# Reshaping an antibody interface against CutA

The starting design was an antibody Fv set against the divalent-cation tolerance protein CutA from Alphaproteobacteria. All structures and effects described here are computed predictions, plausible but untested by experiment.

Target: MDSPVLVYTTWPKMETAAGAGQALVERKLAACVNIMPEMVSIFPWRGRVEEVREVVMIIKTRQDRLEETMSAVAEMHPYDTPAVLALPLMAVHPGYAKWIVEETTEA

Starting design: VH: QVQLVESGPALVKPTQTLTLTCSFSGFSLSATKSDTSWIRQPPGKALEWLALINWADKKYYSSSLKTRLTISKDTSKSQVVLTMTNMDPVDTATYYCARQDKTDPVDQQLKDLWGRGTLVTVSS VL: QPVLTQPPSASGTPGQRVTISCSGSSSSLLGYFISWYQQVPGTAPKLLIYGNSDRPSGVPDRFSGSKSATSASLAISGLQSEDEADYYCAALDFTKELTAVFGGGTKLTVL

Structure prediction before any mutation:
Amino acid sequence: MDSPVLVYTTWPKMETAAGAGQALVERKLAACVNIMPEMVSIFPWRGRVEEVREVVMIIKTRQDRLEETMSAVAEMHPYDTPAVLALPLMAVHPGYAKWIVEETTEA
Amino acid sequence: QVQLVESGPALVKPTQTLTLTCSFSGFSLSATKSDTSWIRQPPGKALEWLALINWADKKYYSSSLKTRLTISKDTSKSQVVLTMTNMDPVDTATYYCARQDKTDPVDQQLKDLWGRGTLVTVSS
Amino acid sequence: QPVLTQPPSASGTPGQRVTISCSGSSSSLLGYFISWYQQVPGTAPKLLIYGNSDRPSGVPDRFSGSKSATSASLAISGLQSEDEADYYCAALDFTKELTAVFGGGTKLTVL
């Protein structure tokens, strides 16, 4: 059975993230997405430390969909160089793992 | 400042192949990932999307016109080219290219640029 | 691919609020990014709204966009005579192979 994996990604605002999440779920590239409404990003940019407000998306998918999922995220993403990071899972509740695999399988 | 200019023939005969070029000029936006689209508008009618080529060279086409369209880009010339085969009088339209640049977390404002359009008339 | 339906015309008087609708051929606009364009006759379209509700720099805040599961709307408050133009909704659909489509357009008359 293919392993579940998470993708961490950040977006400028809720509406943009939600649209992308809906597309990912409908394409069966994600079993679900979770979007946290506000975070503060602090990072260096062109010689200054910048502070901006963004939202966080966690994508629940499977390993053999990972490359296609990350590619789809980058394509839908408004940023030139978006944060899109794969996070391995040490363990997953067995029933939840089964559900992730089922929801990311073309029927 | 980036400018888009469509170029190609103003008159095409039925069955001929149309080749349109979208030329980009300007300094700062050529280094940014962008998507380029072609859109047409028959006189007095609605806009119709034709094709898109993205920053990763993926190509997408209108499903109804897919077999007649080819989009490509030549980054060395800062150009995007659309080819449309088997032209017919119903294809008479103003053809636009448009570009959307990717943004960043500091400057989240989308840049959407259109050319002025070029009228292509298909007539015997 | 979706078909976007707009009313062919709309009208209002200066100072009024008008709403232009955009509905999909299917029951759902989920997974779509909706944009709105203004086109003054004889000119190229100008982007008013992208990402369902965002305004590019230079577009007044009296233009606003919204999207529900089944439709999208452009609202113009404080209507002005220079708002007389054609308005198009457009959708980017990533739910299958990427597809873009325009609505049929709405001619707005300012009385």

H: and L: mark the antibody's heavy and light chains, and unprefixed residues belong to the target. Numbering is sequential along each chain.

CDR-H3 lay along the target's Pro78–Asp80 loop and reached the strand residues Phe43 and Trp45, while CDR-H2 hydrogen-bonded to Glu75. The light chain covered the helix spanning Thr16 to Arg27, and L:Asp54 formed a salt bridge with Lys13. Each mutant was compared with the current lead, initially this design.

## L:G31F, L:F33R and L:G51R

These substitutions were computed to be strongly unfavorable, and the mutant could not be placed reliably. Both glycines had grazed the helix, and L:Phe33 had rested on Thr16, Gly19 and Ala20. Added bulk or a charge on that small-residue surface may have been responsible.

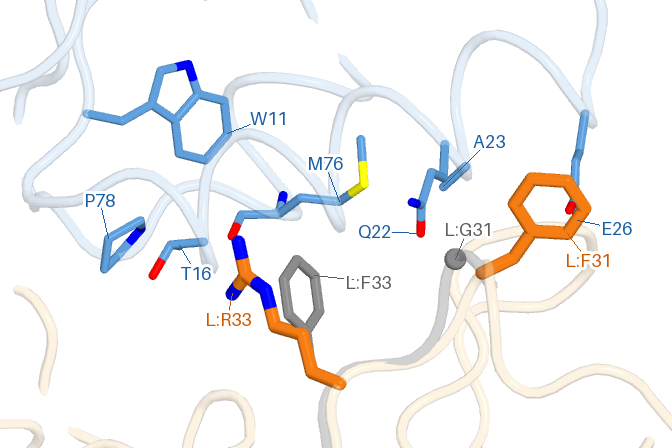
L:F33R and L:G31F are overlaid on the earlier pose near Thr16, Gln22 and Ala23, with old side chains gray, new ones orange and target residues blue. Only one of the repeated predictions is pictured each time, with dashes for its possible hydrogen bonds; the text follows the consensus of the predictions, so the two can differ.

## H:T103D, L:F94Y and L:T95V

Predicted binding was greatly reduced, with no dependable pose. H:Thr103 had hydrogen-bonded to the backbone of Pro78 and Asp80, so an aspartate there might have been repelled by Asp80. The CDR-L3 substitutions also altered contact residues, L:Phe94 on Glu75 and Met76 and L:Thr95 on Ala23 and Glu26, leaving the cause uncertain.

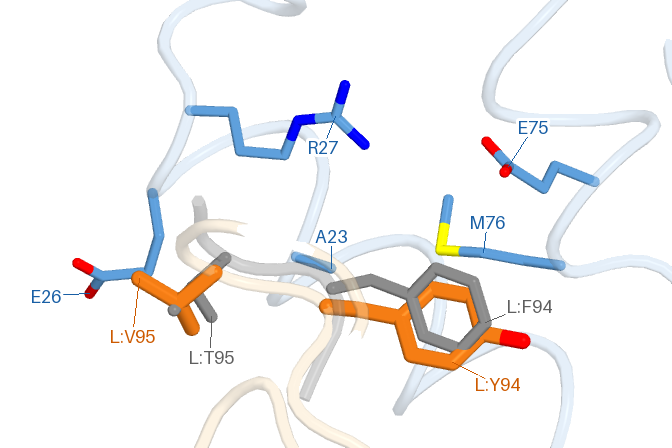
L:F94Y and L:T95V are shown with Ala23, Glu26, Glu75 and Met76.

## H:K102R, H:D104W and L:T95R

This mutant was about level with the current lead. H:Arg102 added a hydrogen bond to the Ala74 backbone, and H:Trp104 touched Asp80 as well as Trp45. However, position 102 left Pro78, L:Arg95 kept Glu26 but lost Ala23, and H:Asn54 released Glu75. Gains and losses may have cancelled.

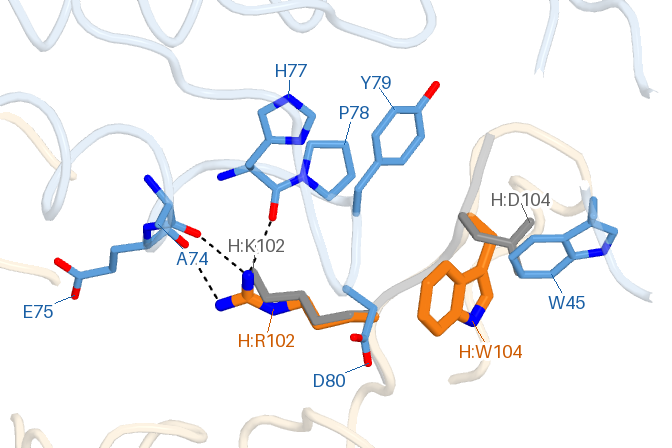
H:K102R and H:D104W are shown with Trp45 and the stretch from His77 to Asp80.

## H:Y60I, L:L30V and L:S53N

Predicted binding was essentially unchanged. H:Ile60 lost the tyrosine's packing and hydrogen bond with Glu75, and H:Asn54 lost its bond too. Possibly in compensation, H:Lys58 formed a salt bridge with Glu75 and H:Trp55 settled against it. L:Val30 still touched Gln22, while L:Asn53 moved onto Glu15.

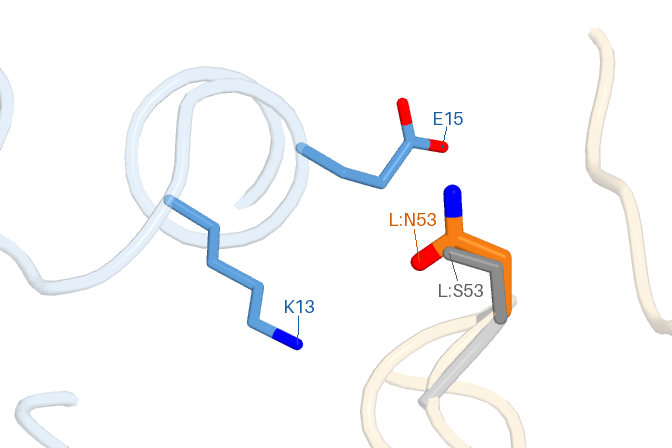
L:S53N is shown beside Lys13 and Glu15.

## H:T32K, H:T103Y and L:T95W

The combination was far inferior by the score and yielded no trustworthy pose. All three side chains grew: H:32 at the fringe near Asp80, H:103 against the target loop, and L:95 against Ala23 and Glu26. Crowding was plausible, but this mutant could not show where.

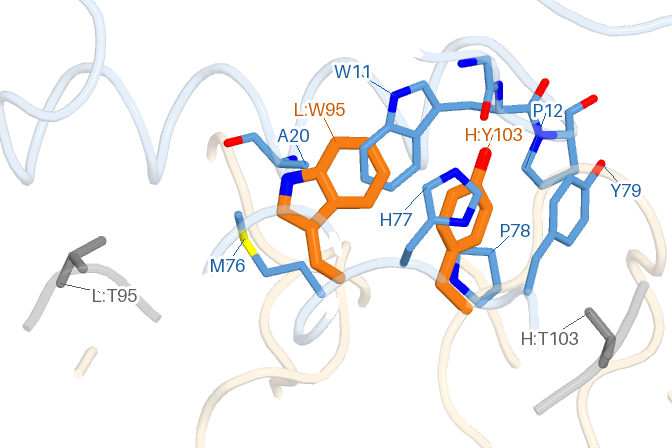
L:T95W and H:T103Y are overlaid on the earlier pose with Ala20, Met76, Pro78 and Tyr79.

## H:T103Y

Alone, this substitution was computed to be roughly neutral. The main-chain hydrogen bonds to Pro78 and Asp80 survived, and the ring packed against Pro78 and Tyr79. H:Lys58 gained a salt bridge to Glu75, but the threonine's additional bond to Pro78 and the H:Gln108 bond to Tyr79 disappeared. Since tyrosine fitted, the preceding setback probably involved H:T32K or L:T95W.

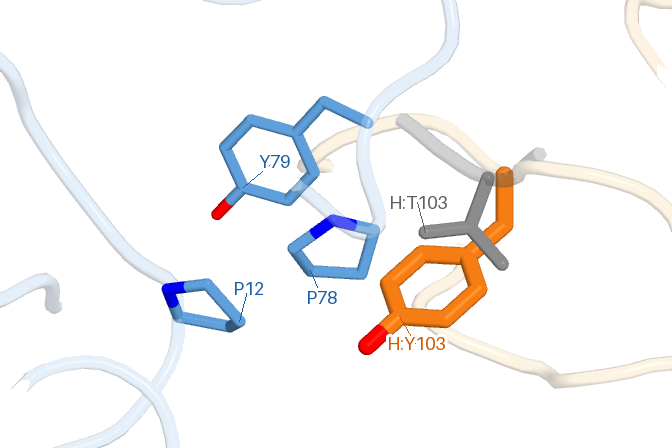
H:T103Y is shown with Pro12, Pro78 and Tyr79.

## H:K102R

The arginine made little difference to predicted binding. It kept the lysine's contacts, including hydrogen bonds to the Glu75 and His77 backbone, and added one to Ala74. Meanwhile, H:Asn54 lost its bond to Glu75 and H:Tyr60 its packing there. Either long cation seemed suited to these backbone carbonyls at the end of a helix.

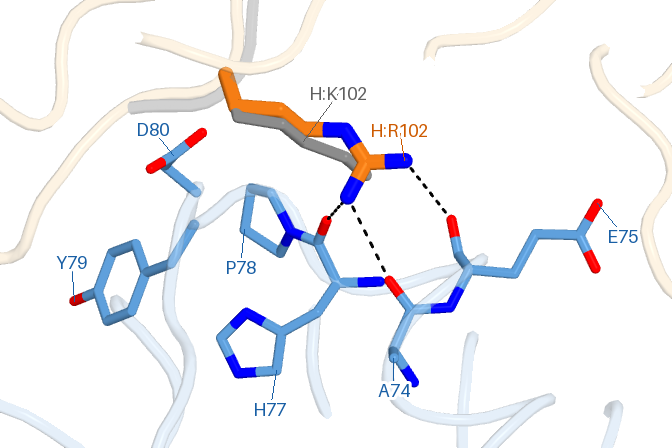
H:K102R is shown with Ala74, Glu75, His77 and Asp80.

## H:K102V, L:L30F and L:F94R

This mutant was predicted to bind much worse, and its position on the target was uncertain. Valine cannot donate the side-chain hydrogen bonds that H:Lys102 had made. L:F94R also brought a charge to the Met76 contact, and L:L30F added bulk by Gln22. Any of these could have contributed.

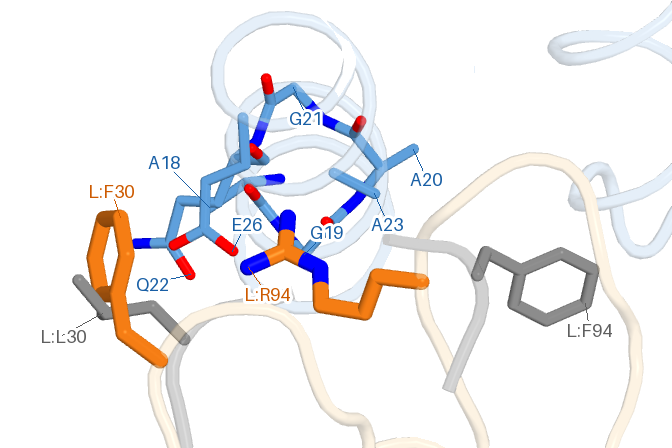
L:F94R and L:L30F are overlaid on the earlier pose beside Gly19, Gln22, Ala23 and Glu26.

## H:K102S, H:T103S and L:S53Y

Predicted binding was reduced. H:Ser102 hydrogen-bonded to Asp80 but no longer reached the Glu75 and His77 backbone or packed along the loop. H:Ser103 kept only its main-chain bond to Pro78, and H:Lys33 lost a bond to Asp80. New packing of L:Tyr53 on Glu15 apparently could not offset the looser hold on the loop.

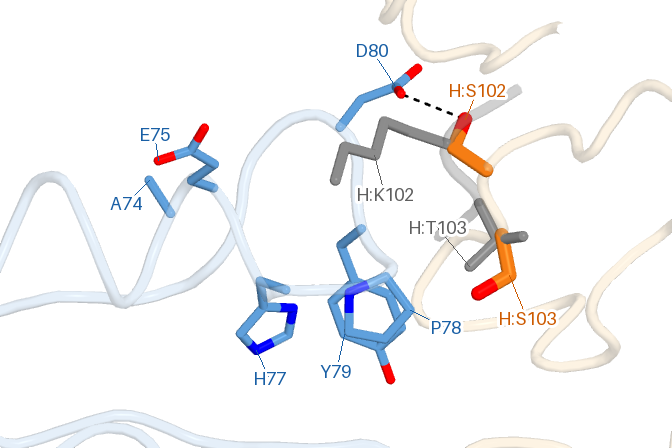
H:K102S and H:T103S are shown with Glu75, His77, Pro78 and Asp80.

## H:T103Y, H:D104Y, H:P105K and L:F94Y

Together these substitutions were computed to be favorable, and the mutant became the current lead. H:Lys105 preserved the proline's packing on Phe43 and Tyr79 and added a salt bridge to Glu54, as suits a hydrocarbon stem with a charged tip. H:Tyr104 lay against Trp45 and Asp80, removing a negative charge from an acidic neighborhood. H:Tyr103 covered Pro78 and Tyr79.

L:Tyr94 stayed on Glu75 and Met76 without the earlier backbone bond to Arg27. Elsewhere, H:Trp55 and H:Lys58 engaged Glu75, while H:Gln108 lost its bond to Tyr79. H:T103Y had been neutral alone, so the gain probably required one or more of its companions.

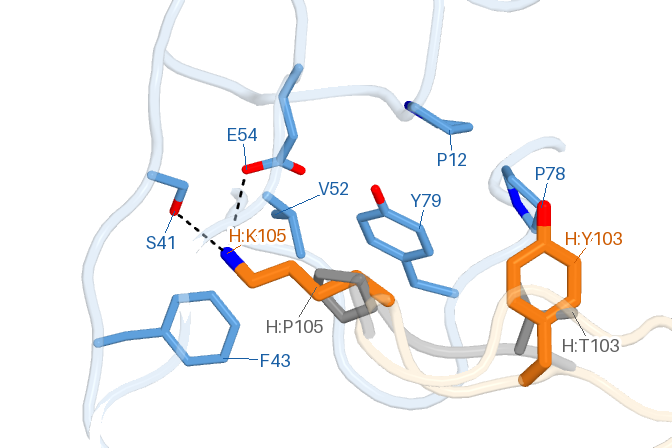
H:P105K and H:T103Y are shown with Phe43, Glu54, Pro78 and Tyr79.

## H:Y60N, H:Y104E, L:F33A and L:Y94V

This mutant was inferior to the new lead by the score. H:Asn60 and L:Ala33 had no lasting contact with the target, and L:Val94 touched Ala23 instead of Glu75 and Met76. H:Glu104 remained on Trp45 but placed a like charge near Asp80, and the H:Lys105 salt bridge was lost. Both the missing aromatic surface and the repulsion probably counted.

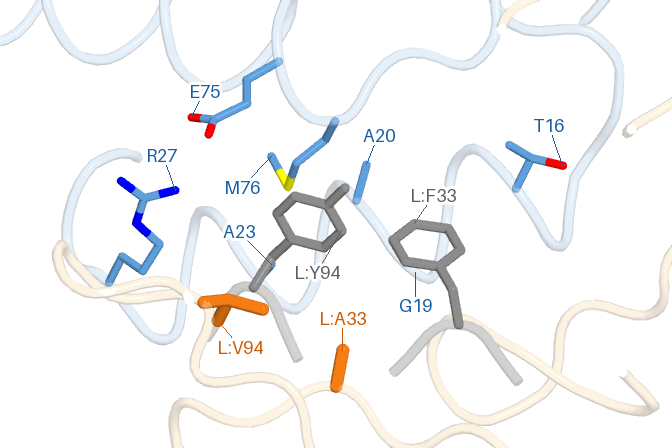
L:Y94V and L:F33A are shown with Gly19, Ala20, Ala23, Glu75 and Met76.

## H:Q108R

Predicted binding improved with this single substitution, which was carried forward. In the current lead, the glutamine had only brushed Pro12 and Tyr79. Arginine packed on Pro12 and hydrogen-bonded to the backbone of Pro12 and Arg53. Its longer reach and multiple donors likely let it bridge two separate segments of the target.

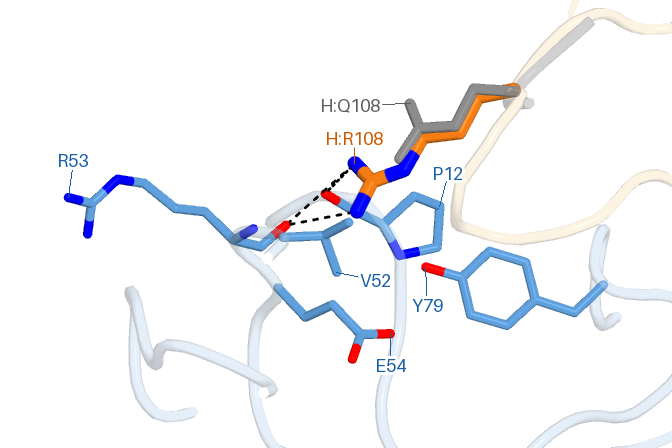
H:Q108R is shown with Pro12, Arg53 and Tyr79.

## L:L30N, L:Y32P and L:Y94F

The mutant was superior by the score and became the current lead, although its contacts did not explain why. L:Asn30 only skimmed Gln22, where leucine had packed, and position 32 made no stable contact before or after. The restored L:Phe94 covered Glu75 and Met76 as tyrosine had, while H:Trp55 left Ala74 and L:Phe33 left Ala20. Proline may have stiffened CDR-L1, but that is conjecture.

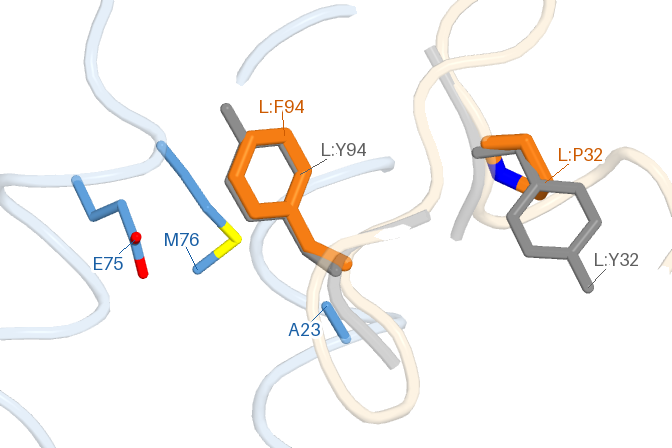
L:Y94F and L:Y32P are shown with Ala23, Glu75 and Met76.

## H:Y104D, H:K105P and L:L98I

These substitutions, two of them reversions, were computed to be unfavorable and were not kept. H:Asp104 touched Trp45 but no longer Asp80. H:Pro105 retained Phe43 and Tyr79 but gave up the lysine's packing on Val52 and its salt bridge to Glu54. Although L:Ile98 gained contact with Glu75, the result supported the value of H:Tyr104 and H:Lys105 as a pair.

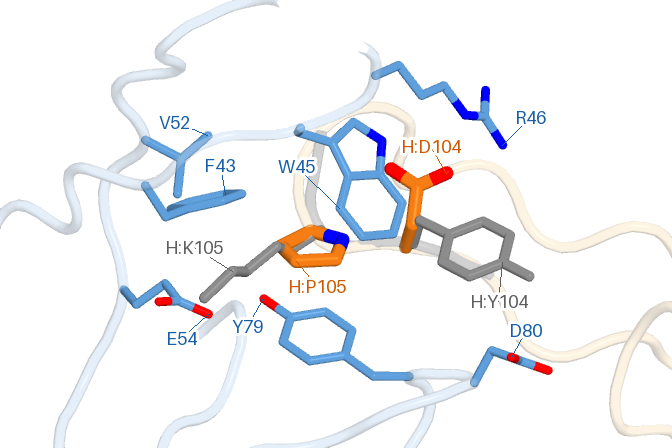
H:K105P and H:Y104D are shown with Phe43, Trp45, Val52, Glu54 and Asp80.

## H:N54D, L:G31Y and L:N52D

Predicted binding fell sharply, and no convincing pose emerged. H:Asn54 had hydrogen-bonded to Glu75 and L:Asn52 had packed on Glu15, so each aspartate probably faced another acid. As in the first mutant, a ring also replaced L:Gly31 close to the helix. Repulsion and crowding could not be separated.

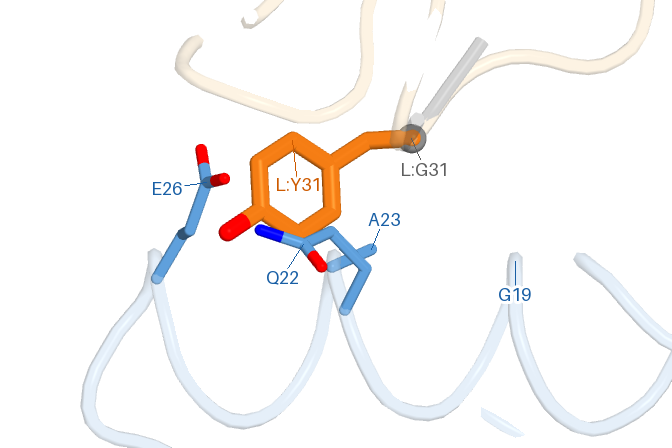
L:G31Y is overlaid on the earlier pose beside Gly19, Gln22, Ala23 and Glu26.

## The resulting design

The best design carried H:T103Y, H:D104Y, H:P105K, H:Q108R, L:L30N and L:Y32P, with L:94 back at phenylalanine. It was predicted to bind far better than the starting design, and its interface was modelled with confidence.

Final design: VH: QVQLVESGPALVKPTQTLTLTCSFSGFSLSATKSDTSWIRQPPGKALEWLALINWADKKYYSSSLKTRLTISKDTSKSQVVLTMTNMDPVDTATYYCARQDKYYKVDRQLKDLWGRGTLVTVSS VL: QPVLTQPPSASGTPGQRVTISCSGSSSSLNGPFISWYQQVPGTAPKLLIYGNSDRPSGVPDRFSGSKSATSASLAISGLQSEDEADYYCAALDFTKELTAVFGGGTKLTVL

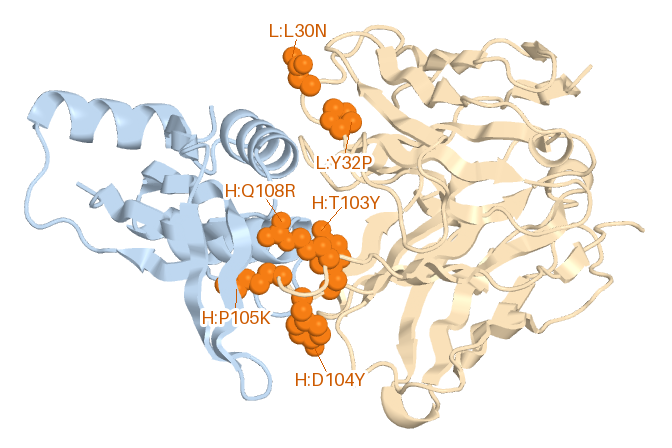
The whole final complex is shown with the target pale blue, the binder pale orange and side chains that differ from the start as orange spheres.

## What the predictions favor against CutA

CDR-H3 carried much of the interface. The predictions favored lysine or arginine at H:102 for the backbone around Glu75 and His77, and threonine or tyrosine at H:103 with its main chain bonded to Pro78 and Asp80. They also favored an aromatic at H:104 against Trp45, together with lysine at H:105 reaching across Phe43 to Glu54. The clearest single gain was arginine at H:108, linking Pro12 and Arg53.

On the light chain, the best designs kept phenylalanine at L:33 over Gly19, an aromatic at L:94 on Glu75 and Met76, and L:Asp54 paired with Lys13.

The patterns to avoid came from combined substitutions and are less certain: acids facing Glu15, Glu75 or Asp80, short side chains at H:102, large rings at L:31, and loss of the aromatics that cover the helices.